The nanobody covered a patch of a bacterial putative ribose-5-phosphate isomerase B where helix ends, loops and a strand brought hydrophobic side chains together with charged ones. The structures and binding changes described here all came from computer predictions, with nothing measured at the bench.

Target sequence: MIYLGADHRGFGLKGAIKEKLKLHNFDVVDIGAHNLEEGDDYPEIAFSVAQRVSKDEKSFGILFCGSGAGMCITANKAPGVRATVGVNPDMVRSARSDDNINILCIAADFCSESEAWAMIELFLDTAFDDKPQHARRLDQITHYENSSSH

Starting nanobody: QVQLVESGGGLVQPGGSLRLSCAASGFALKDYINAWFRQAPGKEREGVSWLYRSGILTTYVDSVKDRFTISRHNANNTVYLQMNMLKPEDTAIYYCAAGEDFSLVLIPEKYLYWGQGTQVTVSS

The predicted pose of the binder on its target:
């Protein structure tokens, strides 16, 4: 399952990527926004995607906004979520293999559709490598999350 | 040598179930896109199901969605296709394949390794 979310600045790019994902026969759930609305609140959308991804081990999330930073920050507040802003395809591959990211944030103000798609292809098709040092770092993050959550 | 071997095909009544297996040797299935294709008599080989290298994402052709499930067991290097609610139109030779190209998963010619196929026949 692929969960999508965007604010008004990411709305158009989300729509284009949604159509490409459907052409590849992926199961897609579009959390919103469903309409182009100036000033919509990205944290609600980002958190909704993050909650679904954290509960479904067979899922990824993709978030679209201006810089990607705000949605990435919000998504990472959900325990078990590992979100990053995509820089380029090689960075996204490394974030998947080394850090087991499960949410990719796309900076719509700085990224063309073809650049976004190249990152998304590697996001969807790269395994976590399960090396002991990578797993240990993720375990440290999980311990922090559990200690803070009570 | 690299090899893919399918098993689990057979004759089944409409509404029945089968589980196909594809065991790989000479390479790790987890390093490839794993796919099931089928070829009905007189038709082109068509993609059925895909398991991507993430190990998380799966896709299906619309005609089998919610009826078929692809999965992989890494310890025995085997990919499976669970086929439920089988219909006469599912009758075909089923092939497993391993490929590298995310953008070209629908193109049989882009797959590097193929099994020899297993027959599935759904008839009353």

Residues are numbered sequentially along each chain, not by an antibody convention. In the starting model, the binder's CDR2 loop lay across the target's Phe26, Phe60, Leu124 and Asp125. CDR1 also reached Asp125, CDR3 met the helix carrying Glu121, and the binder's framework Lys65 formed a salt bridge with the target's Asp27. This nanobody was the initial working design, and each variant was compared with the working design of the moment.

The first variant changed the binder's isoleucine 56 to valine, at a CDR2 position that rested against the target's Lys58, Ser59 and Phe60. Predicted binding was essentially unchanged, and isoleucine stayed. Valine reached the same residues, suggesting that the extra methyl group mattered little.

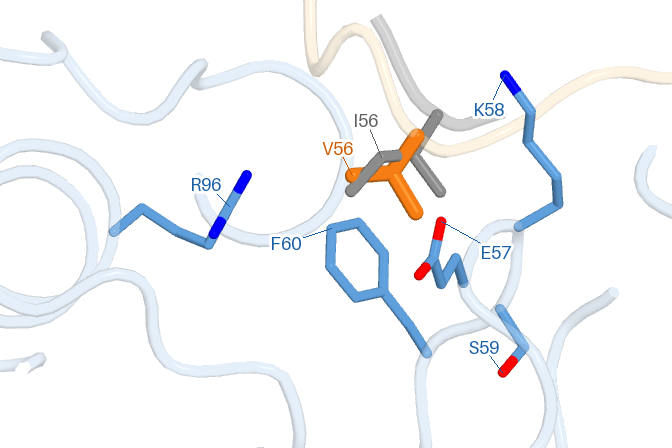
Isoleucine 56 (gray) to valine (orange), with target residues including Lys58, Ser59 and Phe60 in blue. The close-ups each come from a single predicted structure, whose polar contacts are dashed; the text follows the consensus of the predictions, so the two can differ.

In CDR3, swapping phenylalanine 102 to asparagine replaced a ring that touched the target's Phe26, Glu121, Leu124 and Asp125. Computed binding went down sharply. The variant could not be placed reliably on the target, so its contacts were unknown, but a small amide probably could not cover the surface that the ring had.

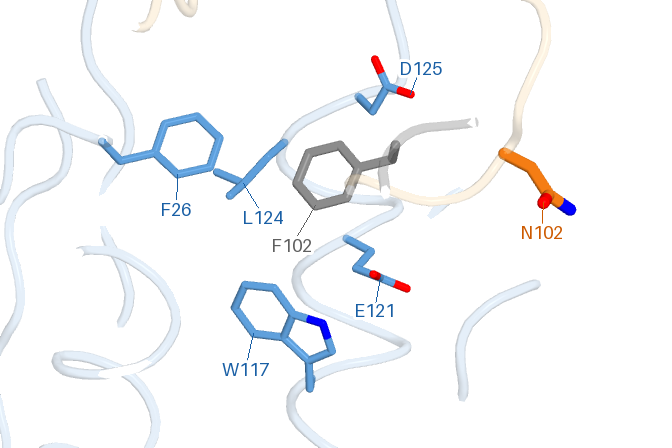
Phenylalanine 102 to asparagine, with the variant laid onto the earlier pose, near the target's Phe26, Trp117 and Glu121.

Serine 54 to valine altered a CDR2 residue that lay against the target's Phe60 and hydrogen-bonded to the backbone of Leu124. The swap was predicted to impair binding severely, and no dependable complex emerged. Valine's branched side chain cannot form hydrogen bonds, so it may have crowded the target backbone while offering it no partner.

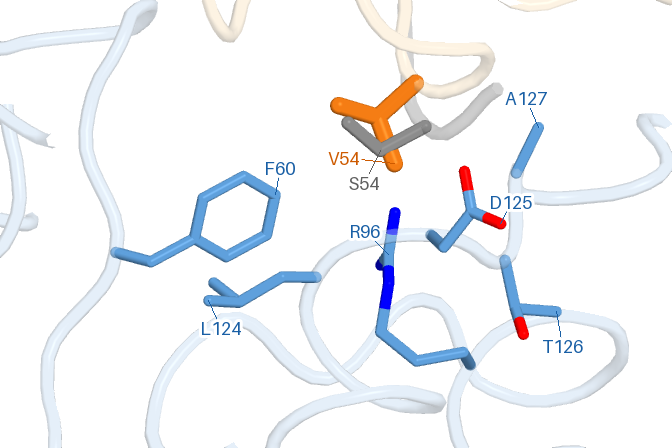
Serine 54 to valine, beside the target's Phe60, Leu124 and Asp125.

The binder's Tyr52, also in CDR2, leaned on the target's Phe26 and Asp125. Changing tyrosine 52 to aspartate was expected to hurt binding badly. The binder's position became uncertain, plausibly because the swap both removed aromatic packing and brought a negative charge close to Asp125.

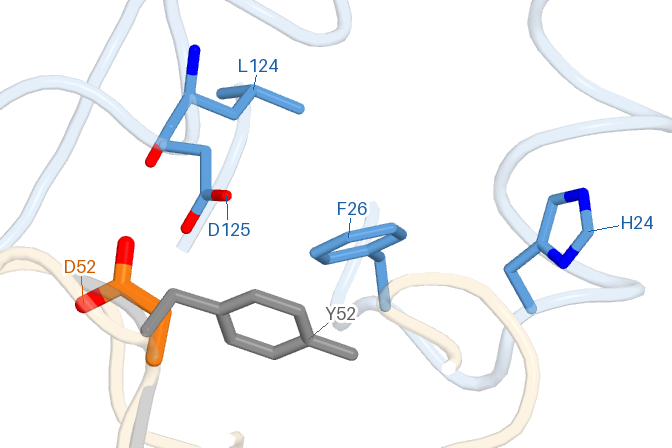
Tyrosine 52 to aspartate, with the target's His24, Phe26, Leu124 and Asp125.

Next came leucine 57 to tyrosine, where CDR2 nestled among the target's Ile2, Phe26, Phe60 and Leu124. Predicted binding was reduced. There was no trustworthy arrangement to inspect, though the ring may have been too large for the space between those side chains.

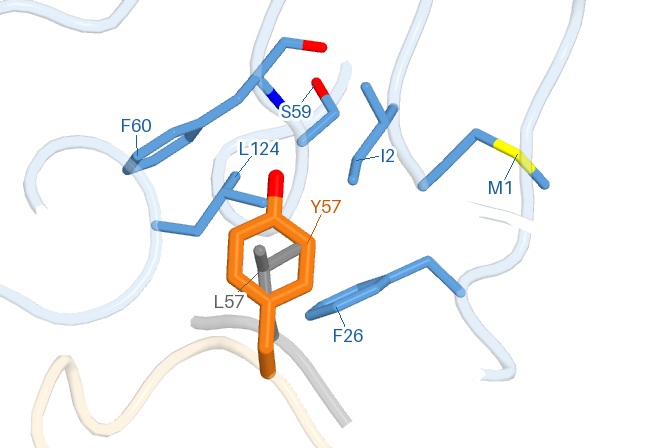
Leucine 57 to tyrosine, among the target's Ile2, Phe26, Phe60 and Leu124.

Serine 54 to asparagine revisited the binder residue that touched the target's Phe60 and bonded to the Leu124 backbone. This was predicted to strengthen binding greatly, and the variant became the working design. Asn54 kept the bond to Leu124 and added a main-chain hydrogen bond to the backbone of Asp125, while its contact with Phe60 and some neighboring packing fell away. Taken with the valine result, this suggested that the position needed a polar side chain, and that asparagine seated the loop better against the target backbone.

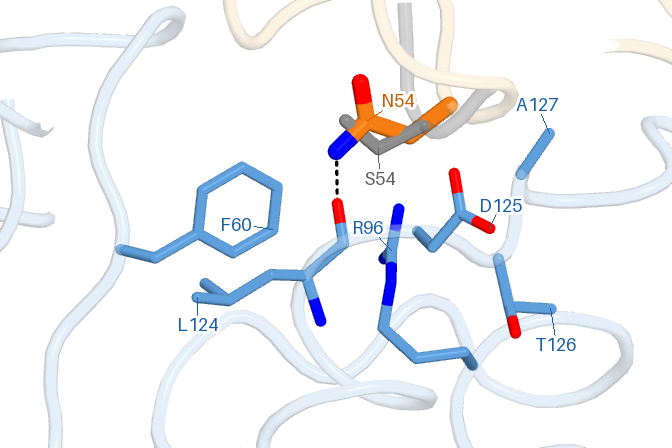
Serine 54 to asparagine, near the target's Leu124, Asp125, Thr126 and Ala127.

The binder's Ile56 now touched the target's Lys58 and Phe60. With isoleucine 56 to arginine, computed binding went down. Arg56 still met Phe60 and hydrogen-bonded to the backbone of the target's Glu57, but it lay close to the target's Arg96, and the binder's Asn54 lost its main-chain bond to Asp125. Repulsion between the arginines and the disturbed loop likely outweighed the new bond.

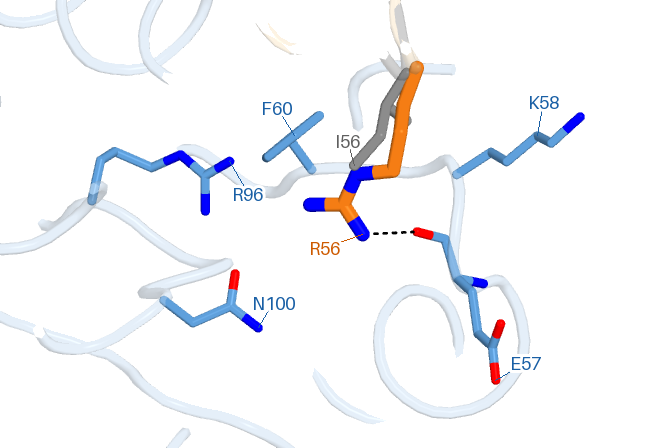
Isoleucine 56 to arginine, with the target's Glu57, Lys58, Phe60 and Arg96.

Arginine 53 to asparagine changed a CDR2 residue that held the target's Asp125 through a salt bridge, packing and a backbone hydrogen bond. Predicted binding was much reduced. Asn53 retained only the packing, and losses elsewhere included the contact between the binder's Ile33 and Asp125. A short, neutral side chain could not pair with the acid's charge, which probably loosened the surrounding interface.

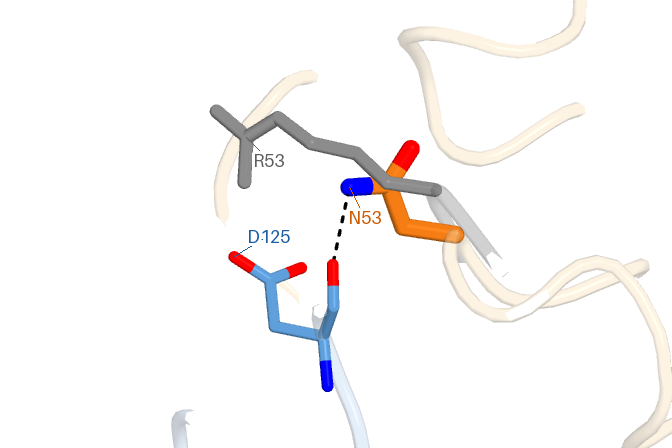
Arginine 53 to asparagine, beside the target's Asp125.

In CDR1, the binder's Ile33 also sat against the target's Asp125. Swapping isoleucine 33 to lysine was predicted to weaken binding greatly, and left no credible placement. A positive charge might seem suited to an aspartate, but the binder's Arg53 already supplied one, and a long, charged chain may have fitted poorly beside it.

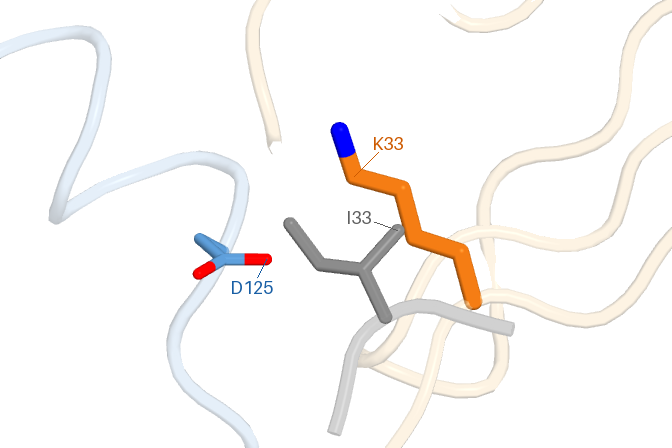
Isoleucine 33 to lysine, next to the target's Asp125.

Another variant took isoleucine 33 to arginine, at the same contact with the target's Asp125. Computed binding went far down, again without a reliable complex. Both basic residues gave up isoleucine's compact hydrophobic shape, which apparently mattered more here than an opposite charge.

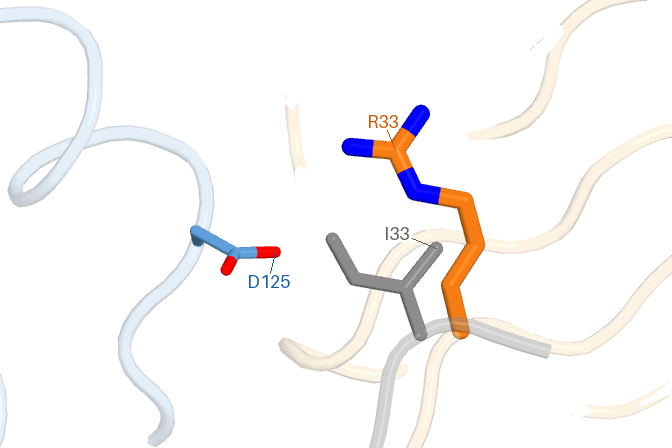
Isoleucine 33 to arginine, with the target's Asp125.

Leucine 104 to aspartate concerned a CDR3 residue that had no consistent contact with the target. Predicted binding was improved, and the swap joined Asn54 in the working design. Asp104 made no lasting contact either, but the binder's Leu106 now met the target's His24, while its Ser103 lost a hydrogen bond to the target's Glu121. The loop may have shifted, although the contacts did not clearly explain the gain.

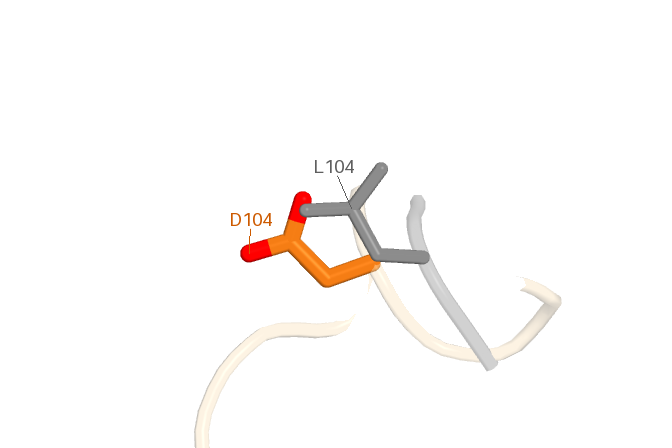
Leucine 104 to aspartate, with no target residue near enough to be drawn.

Isoleucine 33 to valine trimmed a methyl group from the binder side chain resting on the target's Asp125. The swap was expected to hurt binding. Valine only grazed Asp125, so isoleucine's full reach seemed to count here in a way that it had not at position 56.

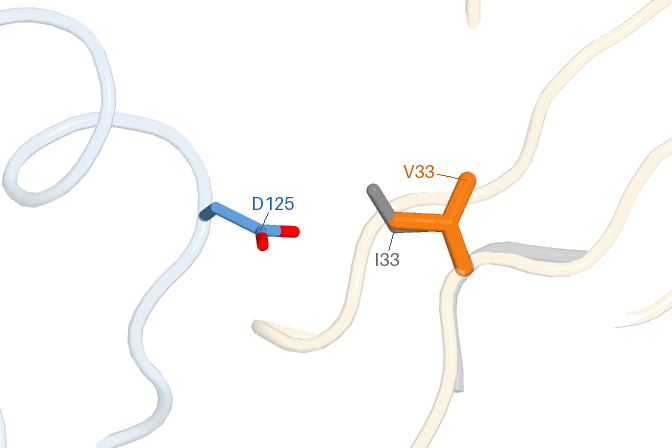
Isoleucine 33 to valine, alongside the target's Asp125.

By this stage the binder's Phe102 touched the target's Phe26, Trp117, Glu121, Leu124 and Asp125. Changing phenylalanine 102 to histidine was predicted to impair binding severely. Histidine kept only the acidic neighbors, and the binder's Ile33 and Leu106 lost their packing too. The smaller, more polar ring was probably a poor match for the hydrophobic part of this patch.

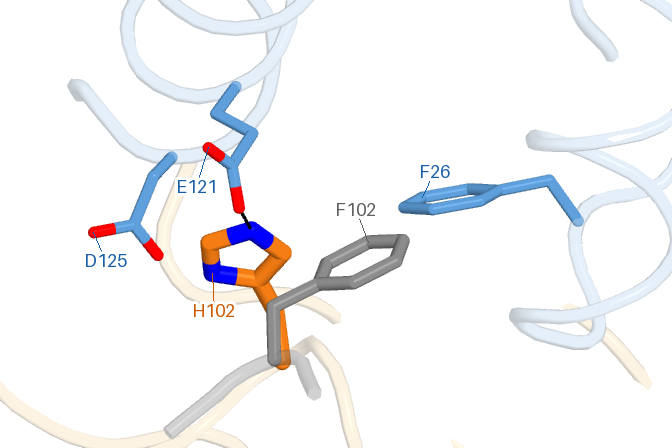
Phenylalanine 102 to histidine, with the old binder laid onto the new pose, near the target's Phe26, Glu121 and Asp125.

Further along CDR3, leucine 106 to glutamine replaced the side chain lying against the target's His24. Computed binding went down. Gln106 merely brushed the target's Asn25, and although the binder's Ser103 regained its bond to Glu121, Asn54 lost its main-chain bond to Asp125. A nonpolar side chain seemed better able to rest on the histidine.

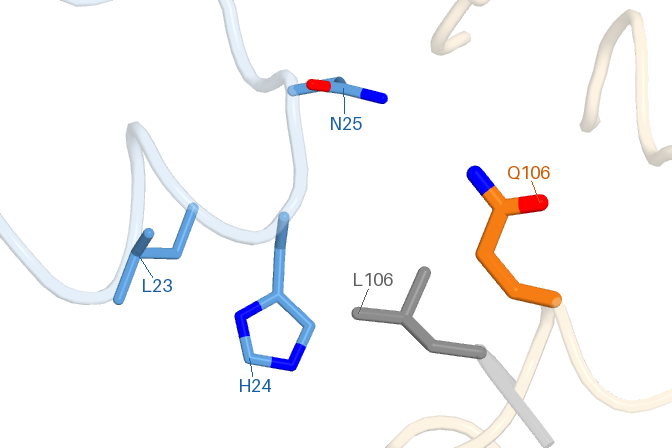
Leucine 106 to glutamine, by the target's Leu23, His24 and Asn25.

Arginine 53 to phenylalanine put an aromatic ring in place of the binder's salt bridge partner for the target's Asp125. Predicted binding was greatly reduced, and the model settled on no convincing complex. Since neither an amide nor a large ring could stand in for arginine, its positive charge was the likely requirement.

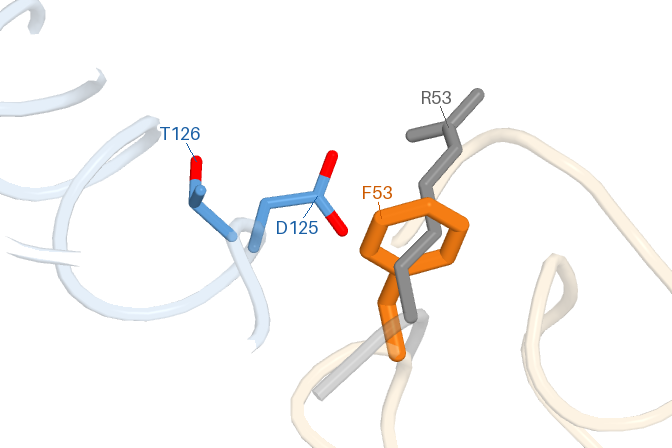
Arginine 53 to phenylalanine, near the target's Asp125 and Thr126.

Phenylalanine 102 to asparagine was then repeated in the working design carrying Asn54 and Asp104, where the ring contacted the target's Phe26, Trp117, Glu121, Leu124 and Asp125. Once more it was predicted to weaken binding sharply, and the binder's placement was uncertain. The gains elsewhere had apparently not relieved the need for a hydrophobic ring.

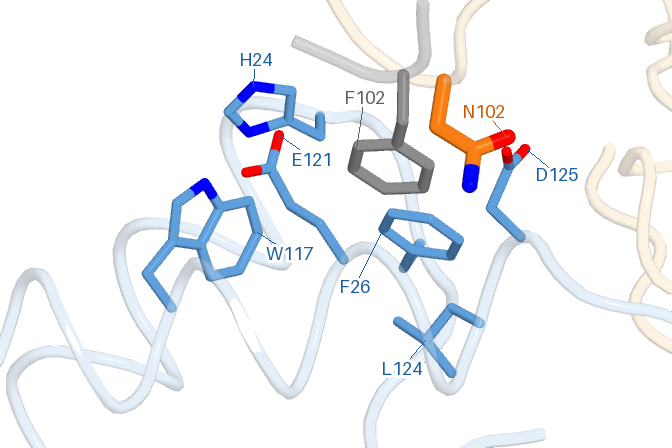
Phenylalanine 102 to asparagine, among the target's His24, Phe26, Trp117 and Glu121.

Leucine 57 to asparagine placed a polar group of similar size where the binder touched the target's Phe26, Phe60 and Leu124. This swap was expected to help binding and was carried into the working design. Asn57 stayed against both phenylalanines and hydrogen-bonded to the Leu124 backbone. The binder's Asn54 gained packing with Asp125 and Ala127, and its Phe102 traded Asp125 for His24. Unlike tyrosine, asparagine probably fitted the available space while satisfying a backbone group within a hydrophobic setting.

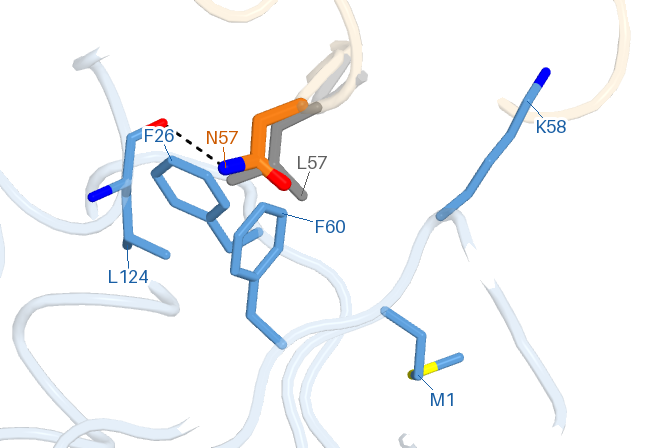
Leucine 57 to asparagine, with the target's Phe26, Phe60 and Leu124.

Isoleucine 33 to asparagine brought an amide to the CDR1 contact with the target's Asp125. Computed binding went down steeply. Asn33 had no persistent contact with the target, and despite some new contacts in CDR2, Asp125 lost its packing with the binder's Tyr52 and its hydrogen bonds to the Arg53 backbone. Isoleucine may therefore have braced that whole arrangement.

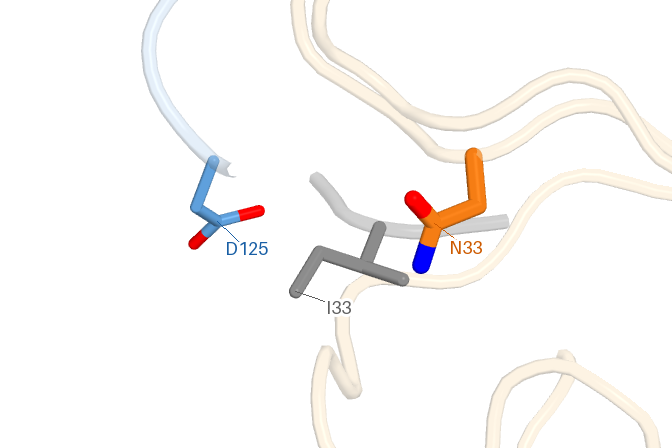
Isoleucine 33 to asparagine, near the target's Asp125.

The best design overall combined serine 54 to asparagine, leucine 57 to asparagine and leucine 104 to aspartate. Its predicted binding was greatly improved over the start, and its interface was modelled with confidence.

Final nanobody: QVQLVESGGGLVQPGGSLRLSCAASGFALKDYINAWFRQAPGKEREGVSWLYRNGINTTYVDSVKDRFTISRHNANNTVYLQMNMLKPEDTAIYYCAAGEDFSDVLIPEKYLYWGQGTQVTVSS

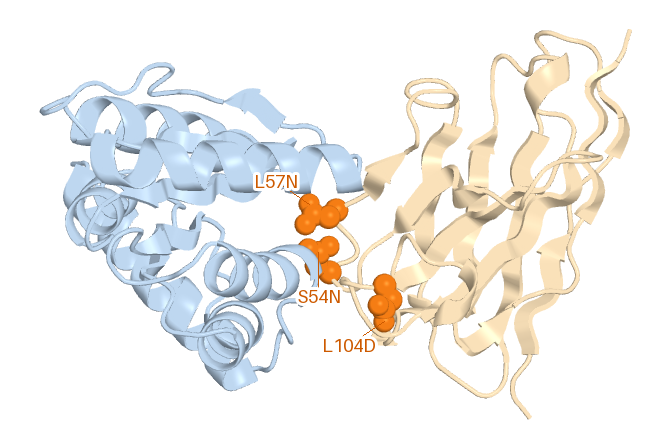
The whole final complex, with the target pale blue, the binder pale orange and the side chains that differ from the start as orange spheres.

The predictions favored a binder that surrounded the target's Asp125 with a positive Arg53, an aromatic Tyr52 and a hydrophobic Ile33. They also favored asparagines at binder positions 54 and 57, both able to hydrogen-bond to the backbone of the target's Leu124. In CDR3, they preferred phenylalanine at 102 against the target's Phe26 and Trp117, leucine at 106 against His24 and, for unclear reasons, aspartate at 104. Position 56 accepted either isoleucine or valine.

The binder changes to avoid, on this computed evidence, were basic, polar or shorter residues at 33, aspartate at 52, loss of the charge at 53, valine at 54, a bulky ring at 57 and more polar replacements at 102 or 106. A positive charge at 56, close to the target's Arg96, was also disfavored.